This nanobody design targets an eL8/eL30/eS12/Gadd45 domain-containing ribosomal protein from Pleistophoridae. Every structure and outcome here is a model's prediction of the interface, with nothing measured in a lab.

Target: MIKFAAPVLPHEATAHIVRIIDHLKASRKVVRGRKACQKAIKNRKKGILILPFNISPSDLITHLPMLCENNGVKYCYVDGEVLKKASNVNTPSCCVFVKKSAAYLEDYNVVKSAITSGCS

Starting nanobody: QVQLQESGGGLVQPGGSLRLSCAASGDLEYIPNMGWYRQAPGHQRELVAVKPSGGNPHYTESVKGRFTISRDNARKMVYLQMNSLKPEDTAVYYCNAKDLTREGGEKWMITYWGQGTQVTVSS

Predicted starting complex, target first:
């Protein structure tokens, strides 16, 4: 039997994700939503996929963990409220891909460390 | 040890029907999603349908109107009714379940897969 596991990040770690998303919004570089995130994963971009754990319509993204596993892309789960910060007023995000970047490397590395302790 | 056991696969003619069943057993805490994926030879595994524990089911476009997913939360069962089957539906069908659980003081989302059941649609 095959299984995948990924952490639901604790509240303390999600503050780092919020700072990253705020930076990406200010620079207009947010990678959000199923189509854009799938492209980043399939292209094996260095980064982390952020998924909500409390999403009722997770249908369009439910396959993304398997896509990440197949392409060696790291992922984690957060409260959906964290992902609302990536939304424009008219198009709420269901997932966000955070590219590795020097601009927020410290926050990025905290999030990455939280993931690697659970998903070797 | 968590296990997913599929049943109901087989050989049918185009236009026929099959009903897949999957039972989840073991140390499962909360199962937000159960669903079905399929994999044809030479292709990547793809989502077919998913049923959240509380909410509307969702389907990949190619099966809408033909397939129906249902779920029995109390028995940890998920079903896939497949009608109007076509040769392109031929694949191994895998049951999938997500378990939101706590381990070592941390919350985890664990995704489990069944061993698969073959569905073959040929004239």
């Amino acid at each position: 039997m095959i299984k995948f596991a990924a952490p639901v990040l604790p509240h303390e770690a999600t503050a780092h994700i919020v700072r990253i998303i705020d930076h990406l919004k200010a620079s207009r570089k947010v990678v959000r939503g199923r189509k854009a995130c799938q492209k980043a994963i399939k292209n094996r971009k260095k980064g982390i996929l952020i998924l909500p754990f409390n999403i009722s319509p997770s249908d369009l993204i439910t396959h993304l963990p398997m896509l990440c596993e197949n392409n060696g892309v790291k992922y984690c789960y957060v409260d959906g409220e964290v992902l609302k910060k990536a939304s424009n007023v008219n198009t709420p995000s269901c997932c966000v891909f955070v590219k590795k970047s020097a601009a927020y490397l410290e926050d990025y590395n905290v999030v990455k460390s939280a993931i690697t302790s659970g998903c070797s | 040890q968590v296990q997913l056991q599929e049943s109901g696969g087989g050989l049918v003619q185009p236009g026929g029907s099959l009903r897949l069943s999957c039972a989840a057993s073991g140390d499962l805490e909360y199962i937000p999603n159960m669903g079905w994926y399929r994999q044809a030879p030479g292709h990547q595994r793809e989502l077919v349908a998913v049923k959240p524990s509380g909410g509307n089911p969702h389907y990949t476009e190619s099966v809408k109107g033909r397939f129906t997913i249902s779920r029995d939360n109390a028995r940890k069962m998920v079903y896939l009714q497949m009608n109007s089957l076509k040769p392109e539906d031929t694949a191994v069908y895998y049951c999938n379940a997500k378990d939101l659980t706590r381990e070592g003081g941390e919350k985890w989302m664990i995704t489990y897969w069944g061993q698969g059941t073959q569905v073959t649609v040929s004239s």

Residues are numbered sequentially along each chain, not by an antibody scheme.

The nanobody lays the end of CDR3 alongside the target's N-terminal strand. Its K107, M109, T111 and framework W113 make backbone hydrogen bonds to target V8, A6, F4 and I2, respectively, while W108 covers target A5 to P7 and G118. Framework residues Y37, R45 and L47, with CDR2's V50 and H58, meet a second patch, from target D59 to M66.

Each mutant is compared with the working design, the best so far.

## Positions 50, 100 and 112

Is binding diminished in the mutant carrying V50->I, L100->K and Y112->V?

Prediction: Yes, diminished. The old side chains meet target T62, the edge of V8 and F53, and K3, respectively. The mutant cannot be placed reliably, so its contacts offer no explanation.

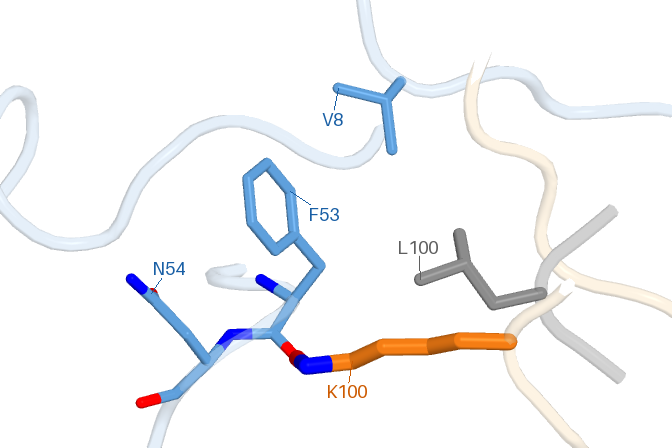
L100->K near target V8, F53 and N54, with the old side chain gray, the new one orange and target residues blue. Each close-up shows one of several predicted models, with close polar atoms joined by dashes; the text follows the consensus of the predictions, so the two can differ.

## Positions 53, 98 and 106

Do S53->Y, K98->M and E106->P reduce binding?

Prediction: No, binding holds. M98 rests against target T62, which the lysine only grazes. Positions 53 and 106 make no lasting contact either way. The starting design stays.

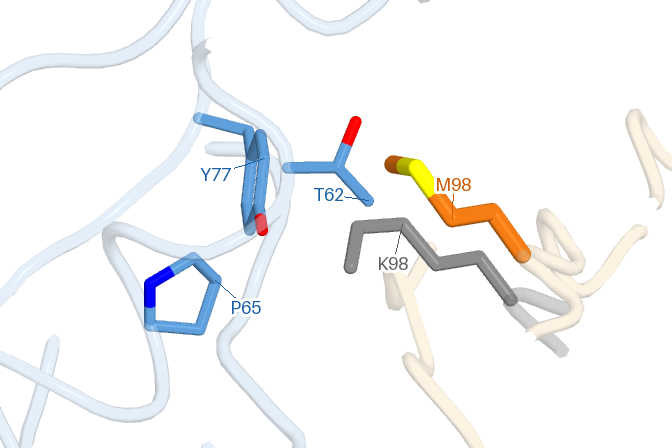
K98->M beside target T62, P65 and Y77.

## Positions 32, 33 and 98

After P32->M, N33->T and K98->M, does binding go down?

Prediction: No, it goes up instead. M98 now lies against target T62 and Y77, M32 brushes target F53, and position 33 stays clear. An uncharged chain plausibly suits this partly aromatic surface, though M98 brought no net gain with its previous partners. All three edits enter the working design.

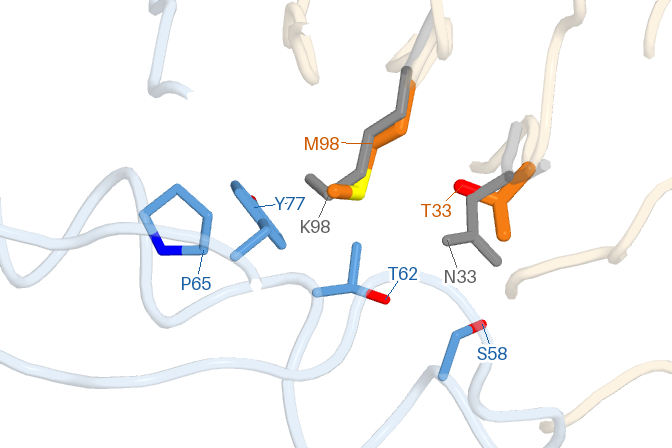
K98->M and N33->T near target S58, T62, P65 and Y77.

## Positions 50, 98 and 100

Are V50->A, M98->L and L100->I favourable or unfavourable for binding?

Prediction: Unfavourable. L98 gives up methionine's contacts with target T62 and Y77, perhaps because a branched chain has less reach. Positions 50 and 100 touch only lightly before and after.

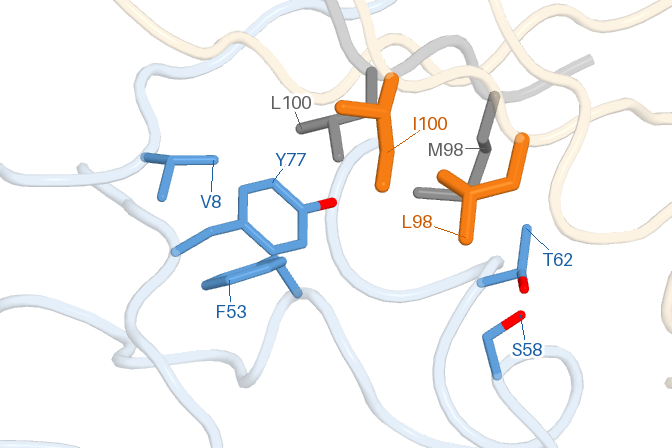
M98->L and L100->I among target V8, F53, S58, T62 and Y77.

## Positions 52, 58 and 107

Is binding diminished with P52->I, H58->N and K107->R?

Prediction: No, it is undiminished. I52 reaches target P57. N58 trades histidine's contact with that proline for hydrogen bonds to the target backbone at P57 and S58, and R107 adds target F53. These contacts bring no clear gain, so the edits are set aside.

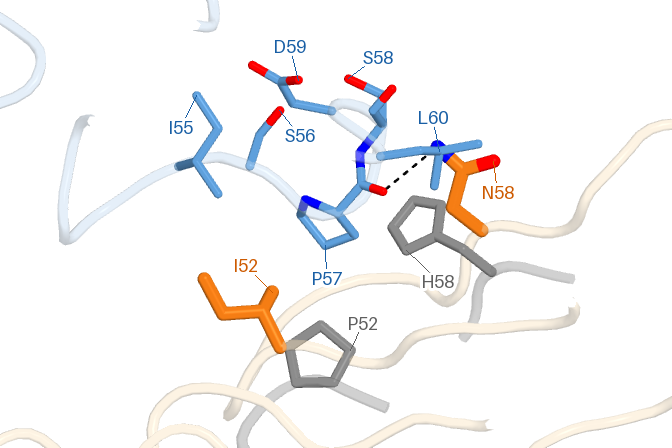
H58->N and P52->I along target I55 to L60.

## Positions 58, 107 and 112

Do H58->K, K107->L and Y112->L reduce binding?

Prediction: No, binding holds. Position 58 shifts from target P57 to D59, and L112 keeps target K3 but loses M1. L107 retains the hydrogen bond to target V8, which needs only backbone atoms. The working design is unchanged.

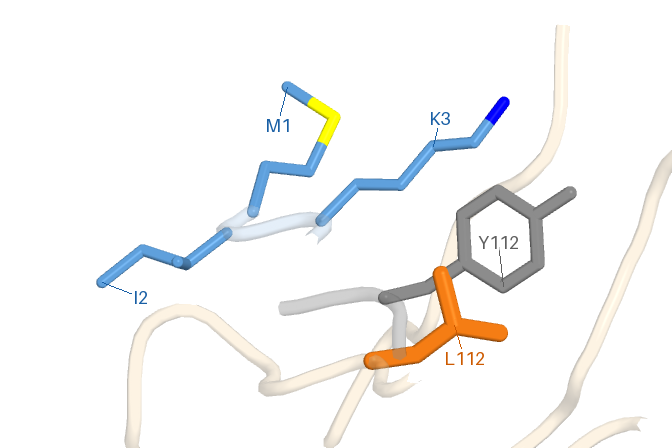
Y112->L beside target M1, I2 and K3.

## Positions 30, 103 and 106

With Y30->I, E103->R and E106->G, does binding go down?

Prediction: No, it goes up instead. None of the old residues holds the target steadily, and the only new encounter puts R103 near the likewise positive target K3. The contacts do not explain the gain. All three edits carry forward.

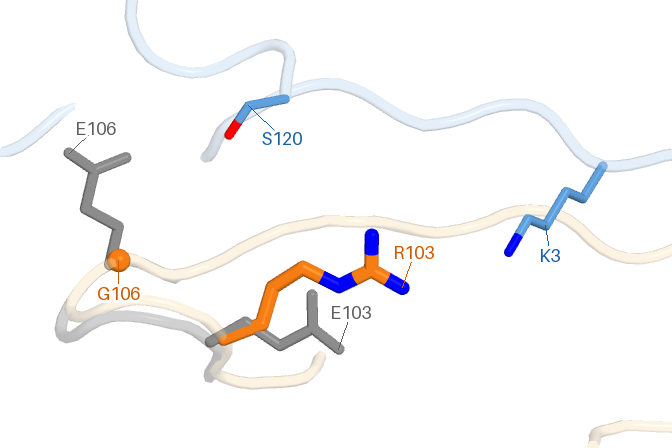
E103->R and E106->G with target K3 and S120.

## Position 112

Is Y112->K favourable or unfavourable for binding?

Prediction: Unfavourable. Lysine meets target M1 and K3 just as tyrosine does, but nanobody W113 loses target F4. Since leucine was tolerated in an earlier combination, the likelier problem is a positive charge directly against K3.

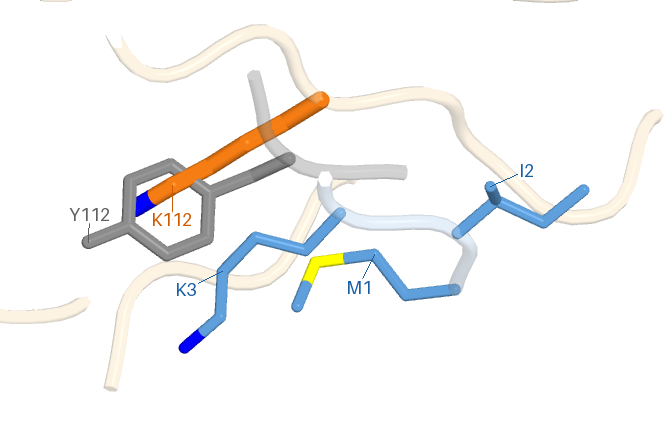
Y112->K next to target M1, I2 and K3.

## Positions 107, 110 and 112

Is binding diminished with K107->E, I110->V and Y112->S?

Prediction: Yes, greatly diminished. E107 keeps its hold on target V8, but V110 loses target K3, and S112 only skims target M1 to K3. Shrinking both side chains around K3 may strip away useful cover, although the charge reversal could also contribute.

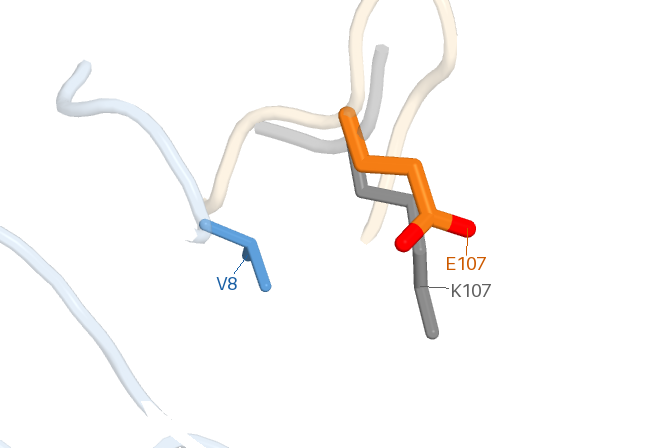
K107->E beside target V8.

## Position 107

Does K107->R alone reduce binding?

Prediction: No, binding holds. Arginine preserves the charge and the backbone bond to target V8, and additionally reaches target F53. That makes no clear difference, so lysine stays.

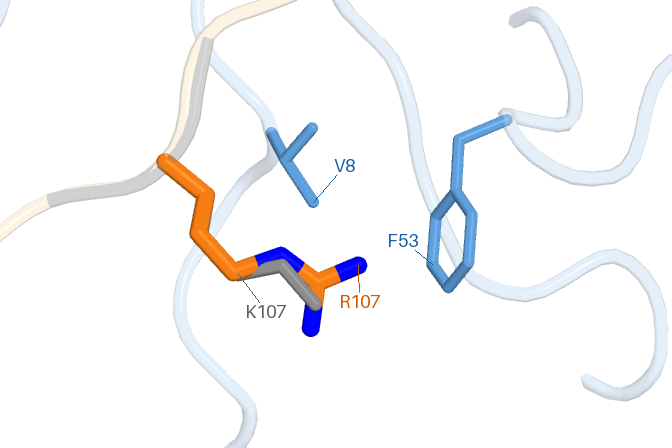
K107->R with target V8 and F53.

## Position 108

After W108->N, does binding go down?

Prediction: Yes, it goes down. Tryptophan spans target A5, A6, P7, G118 and C119, whereas asparagine keeps only A6. This patch of small residues appears to need a broad, nonpolar cover.

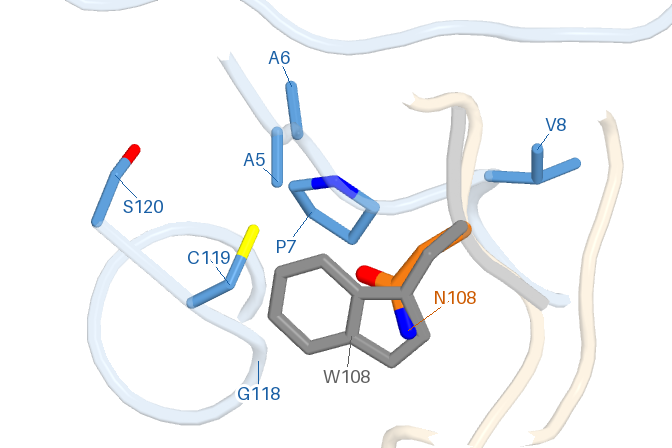
W108->N facing target A5 to V8 and G118 to S120.

## Position 33

Is T33->W favourable or unfavourable for binding?

Prediction: Unfavourable. Threonine has no lasting contact, and tryptophan merely grazes target T62. Meanwhile, nanobody T111 and W113 lose side-chain contact with target F4 and I2, suggesting that the added bulk disturbs the fit along the strand.

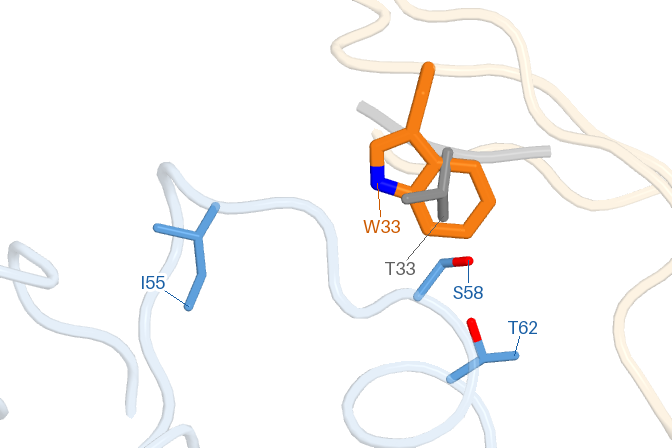
T33->W near target I55, S58 and T62.

## Positions 50, 98 and 111

Is binding diminished with V50->L, M98->L and T111->I?

Prediction: Yes, diminished. L50 still meets target T62, but L98 draws back from target Y77. I111 keeps its backbone bond to target F4 while its side chain moves from F4 to P65. Either shift could be costly.

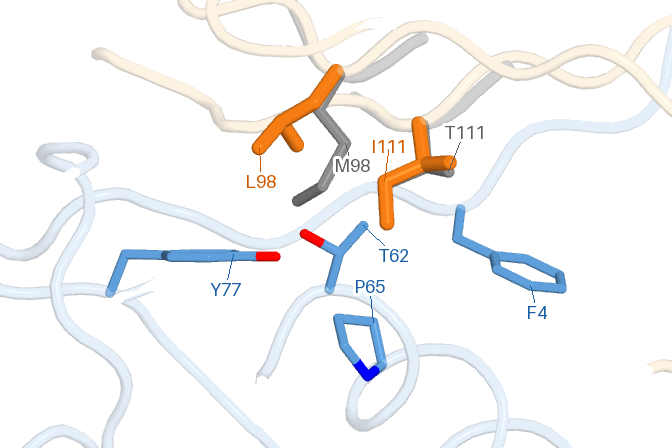
T111->I and M98->L among target F4, T62, P65 and Y77.

## Positions 100, 107 and 110

Do L100->G, K107->R and I110->L reduce binding?

Prediction: Yes, they reduce it sharply. Glycine removes leucine's contact with target F53, and L110 turns from target K3 to A5. R107 reaches F53 as before and was neutral alone, so suspicion falls on the other two edits.

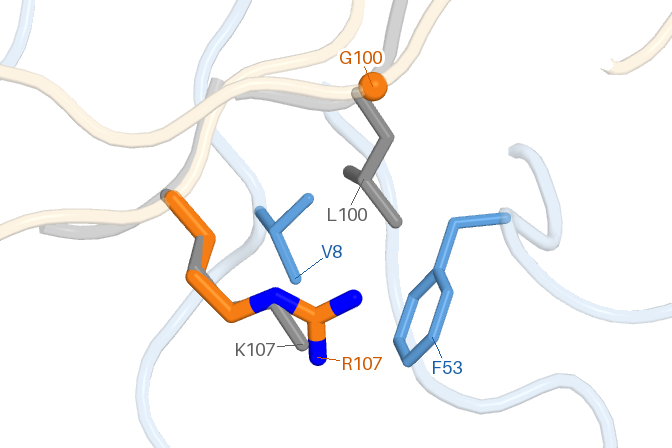
K107->R and L100->G near target V8 and F53.

## Position 111

After T111->L, does binding go down?

Prediction: Yes, it goes down. Like isoleucine, leucine keeps the backbone bond but leaves the side chain of target F4 for P65. Nanobody W113 also loses F4, and M98 loses target Y77. The site probably suits something as compact as threonine.

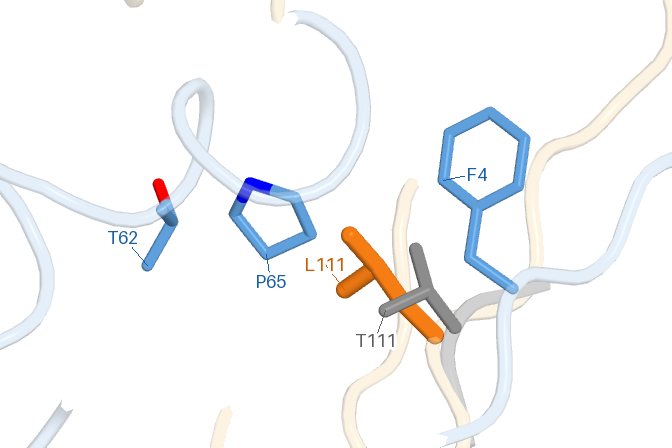
T111->L with target F4, T62 and P65.

## Positions 30, 53 and 106

Are I30->S, S53->Y and G106->P favourable or unfavourable for binding?

Prediction: Unfavourable. None of these positions holds the target before or after. Altered loop shape is possible, but the contacts give no answer.

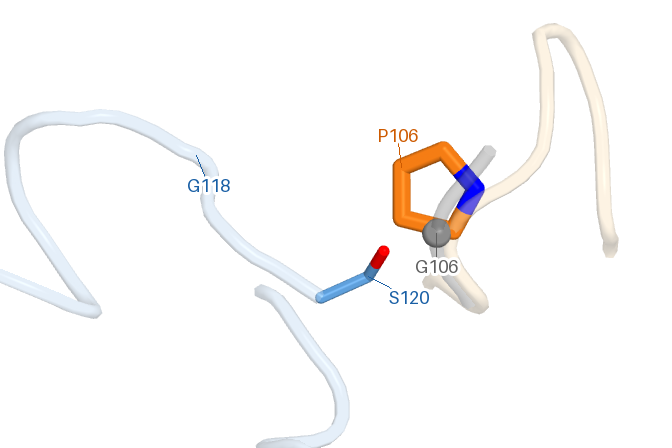
G106->P near target G118 and S120.

## Positions 103, 107 and 110

Is binding diminished with R103->V, K107->Y and I110->V?

Prediction: Yes, diminished. Y107 retains target V8, V110 retains target K3, and V103 removes the like charge near K3. Nothing in those contacts clearly accounts for the loss.

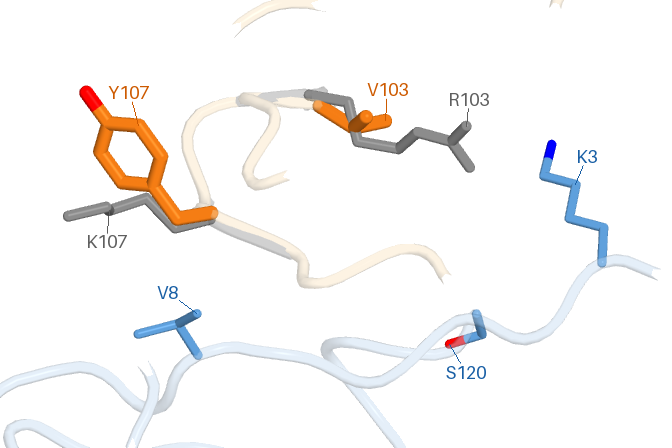
K107->Y and R103->V with target K3, V8 and S120.

## Position 52

Does P52->G reduce binding?

Prediction: No, it increases it. Proline makes no lasting contact, and glycine only brushes target P57, but other residues resettle. Nanobody V50 gains target P57, M32 gains target N54, and M98 moves from target Y77 to I55. Removing the rigid ring may let CDR2 sit more snugly. The edit is kept.

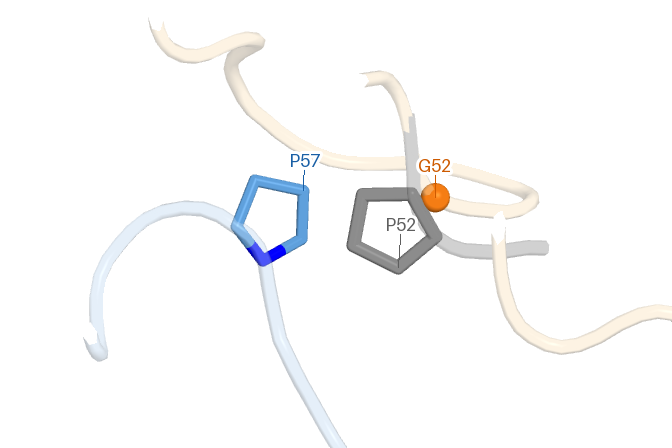
P52->G beside target P57.

## The resulting design

The best design overall combines Y30->I, P32->M, N33->T, P52->G, K98->M, E103->R and E106->G. It is predicted to bind far better than the start, with a confidently modelled interface.

Final nanobody: QVQLQESGGGLVQPGGSLRLSCAASGDLEIIMTMGWYRQAPGHQRELVAVKGSGGNPHYTESVKGRFTISRDNARKMVYLQMNSLKPEDTAVYYCNAMDLTRRGGGKWMITYWGQGTQVTVSS

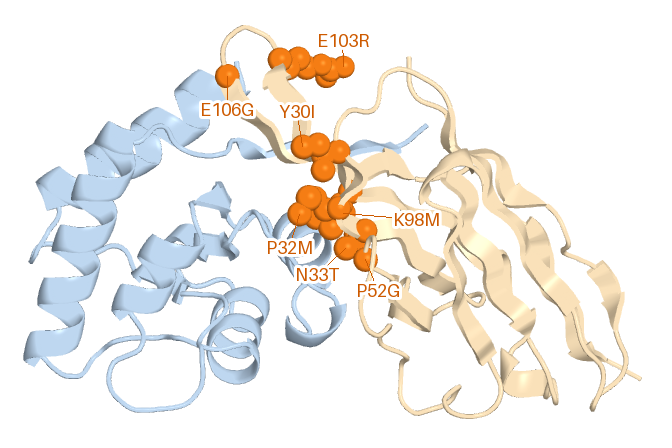
The final complex, with the target pale blue, the nanobody pale orange and side chains that differ from the start as orange spheres.

## What this target wants

The predictions favor keeping the backbone pairing of nanobody positions 107, 109, 111 and 113 with the target's N-terminal strand. Along it, they favor a broad aromatic at 108, a compact threonine at 111, and substantial uncharged side chains at 110 and 112 around target K3. Position 107 is more forgiving, accepting arginine and, in one combination, leucine.

Nonpolar contacts complete the modelled interface: nanobody M109 and L100 at target F53, and Y37, R45 and W113 at target M66. Near target I55 to T62, the predictions favor glycine at nanobody position 52 and, with evidence only from combined edits, valine at 50 and methionine at 98.

They argue against tryptophan at 33, a small polar residue at 108, larger aliphatic chains at 111 and lysine at 112. The steepest predicted losses come from combinations that shrink CDR3's nonpolar side chains and pull position 110 away from target K3.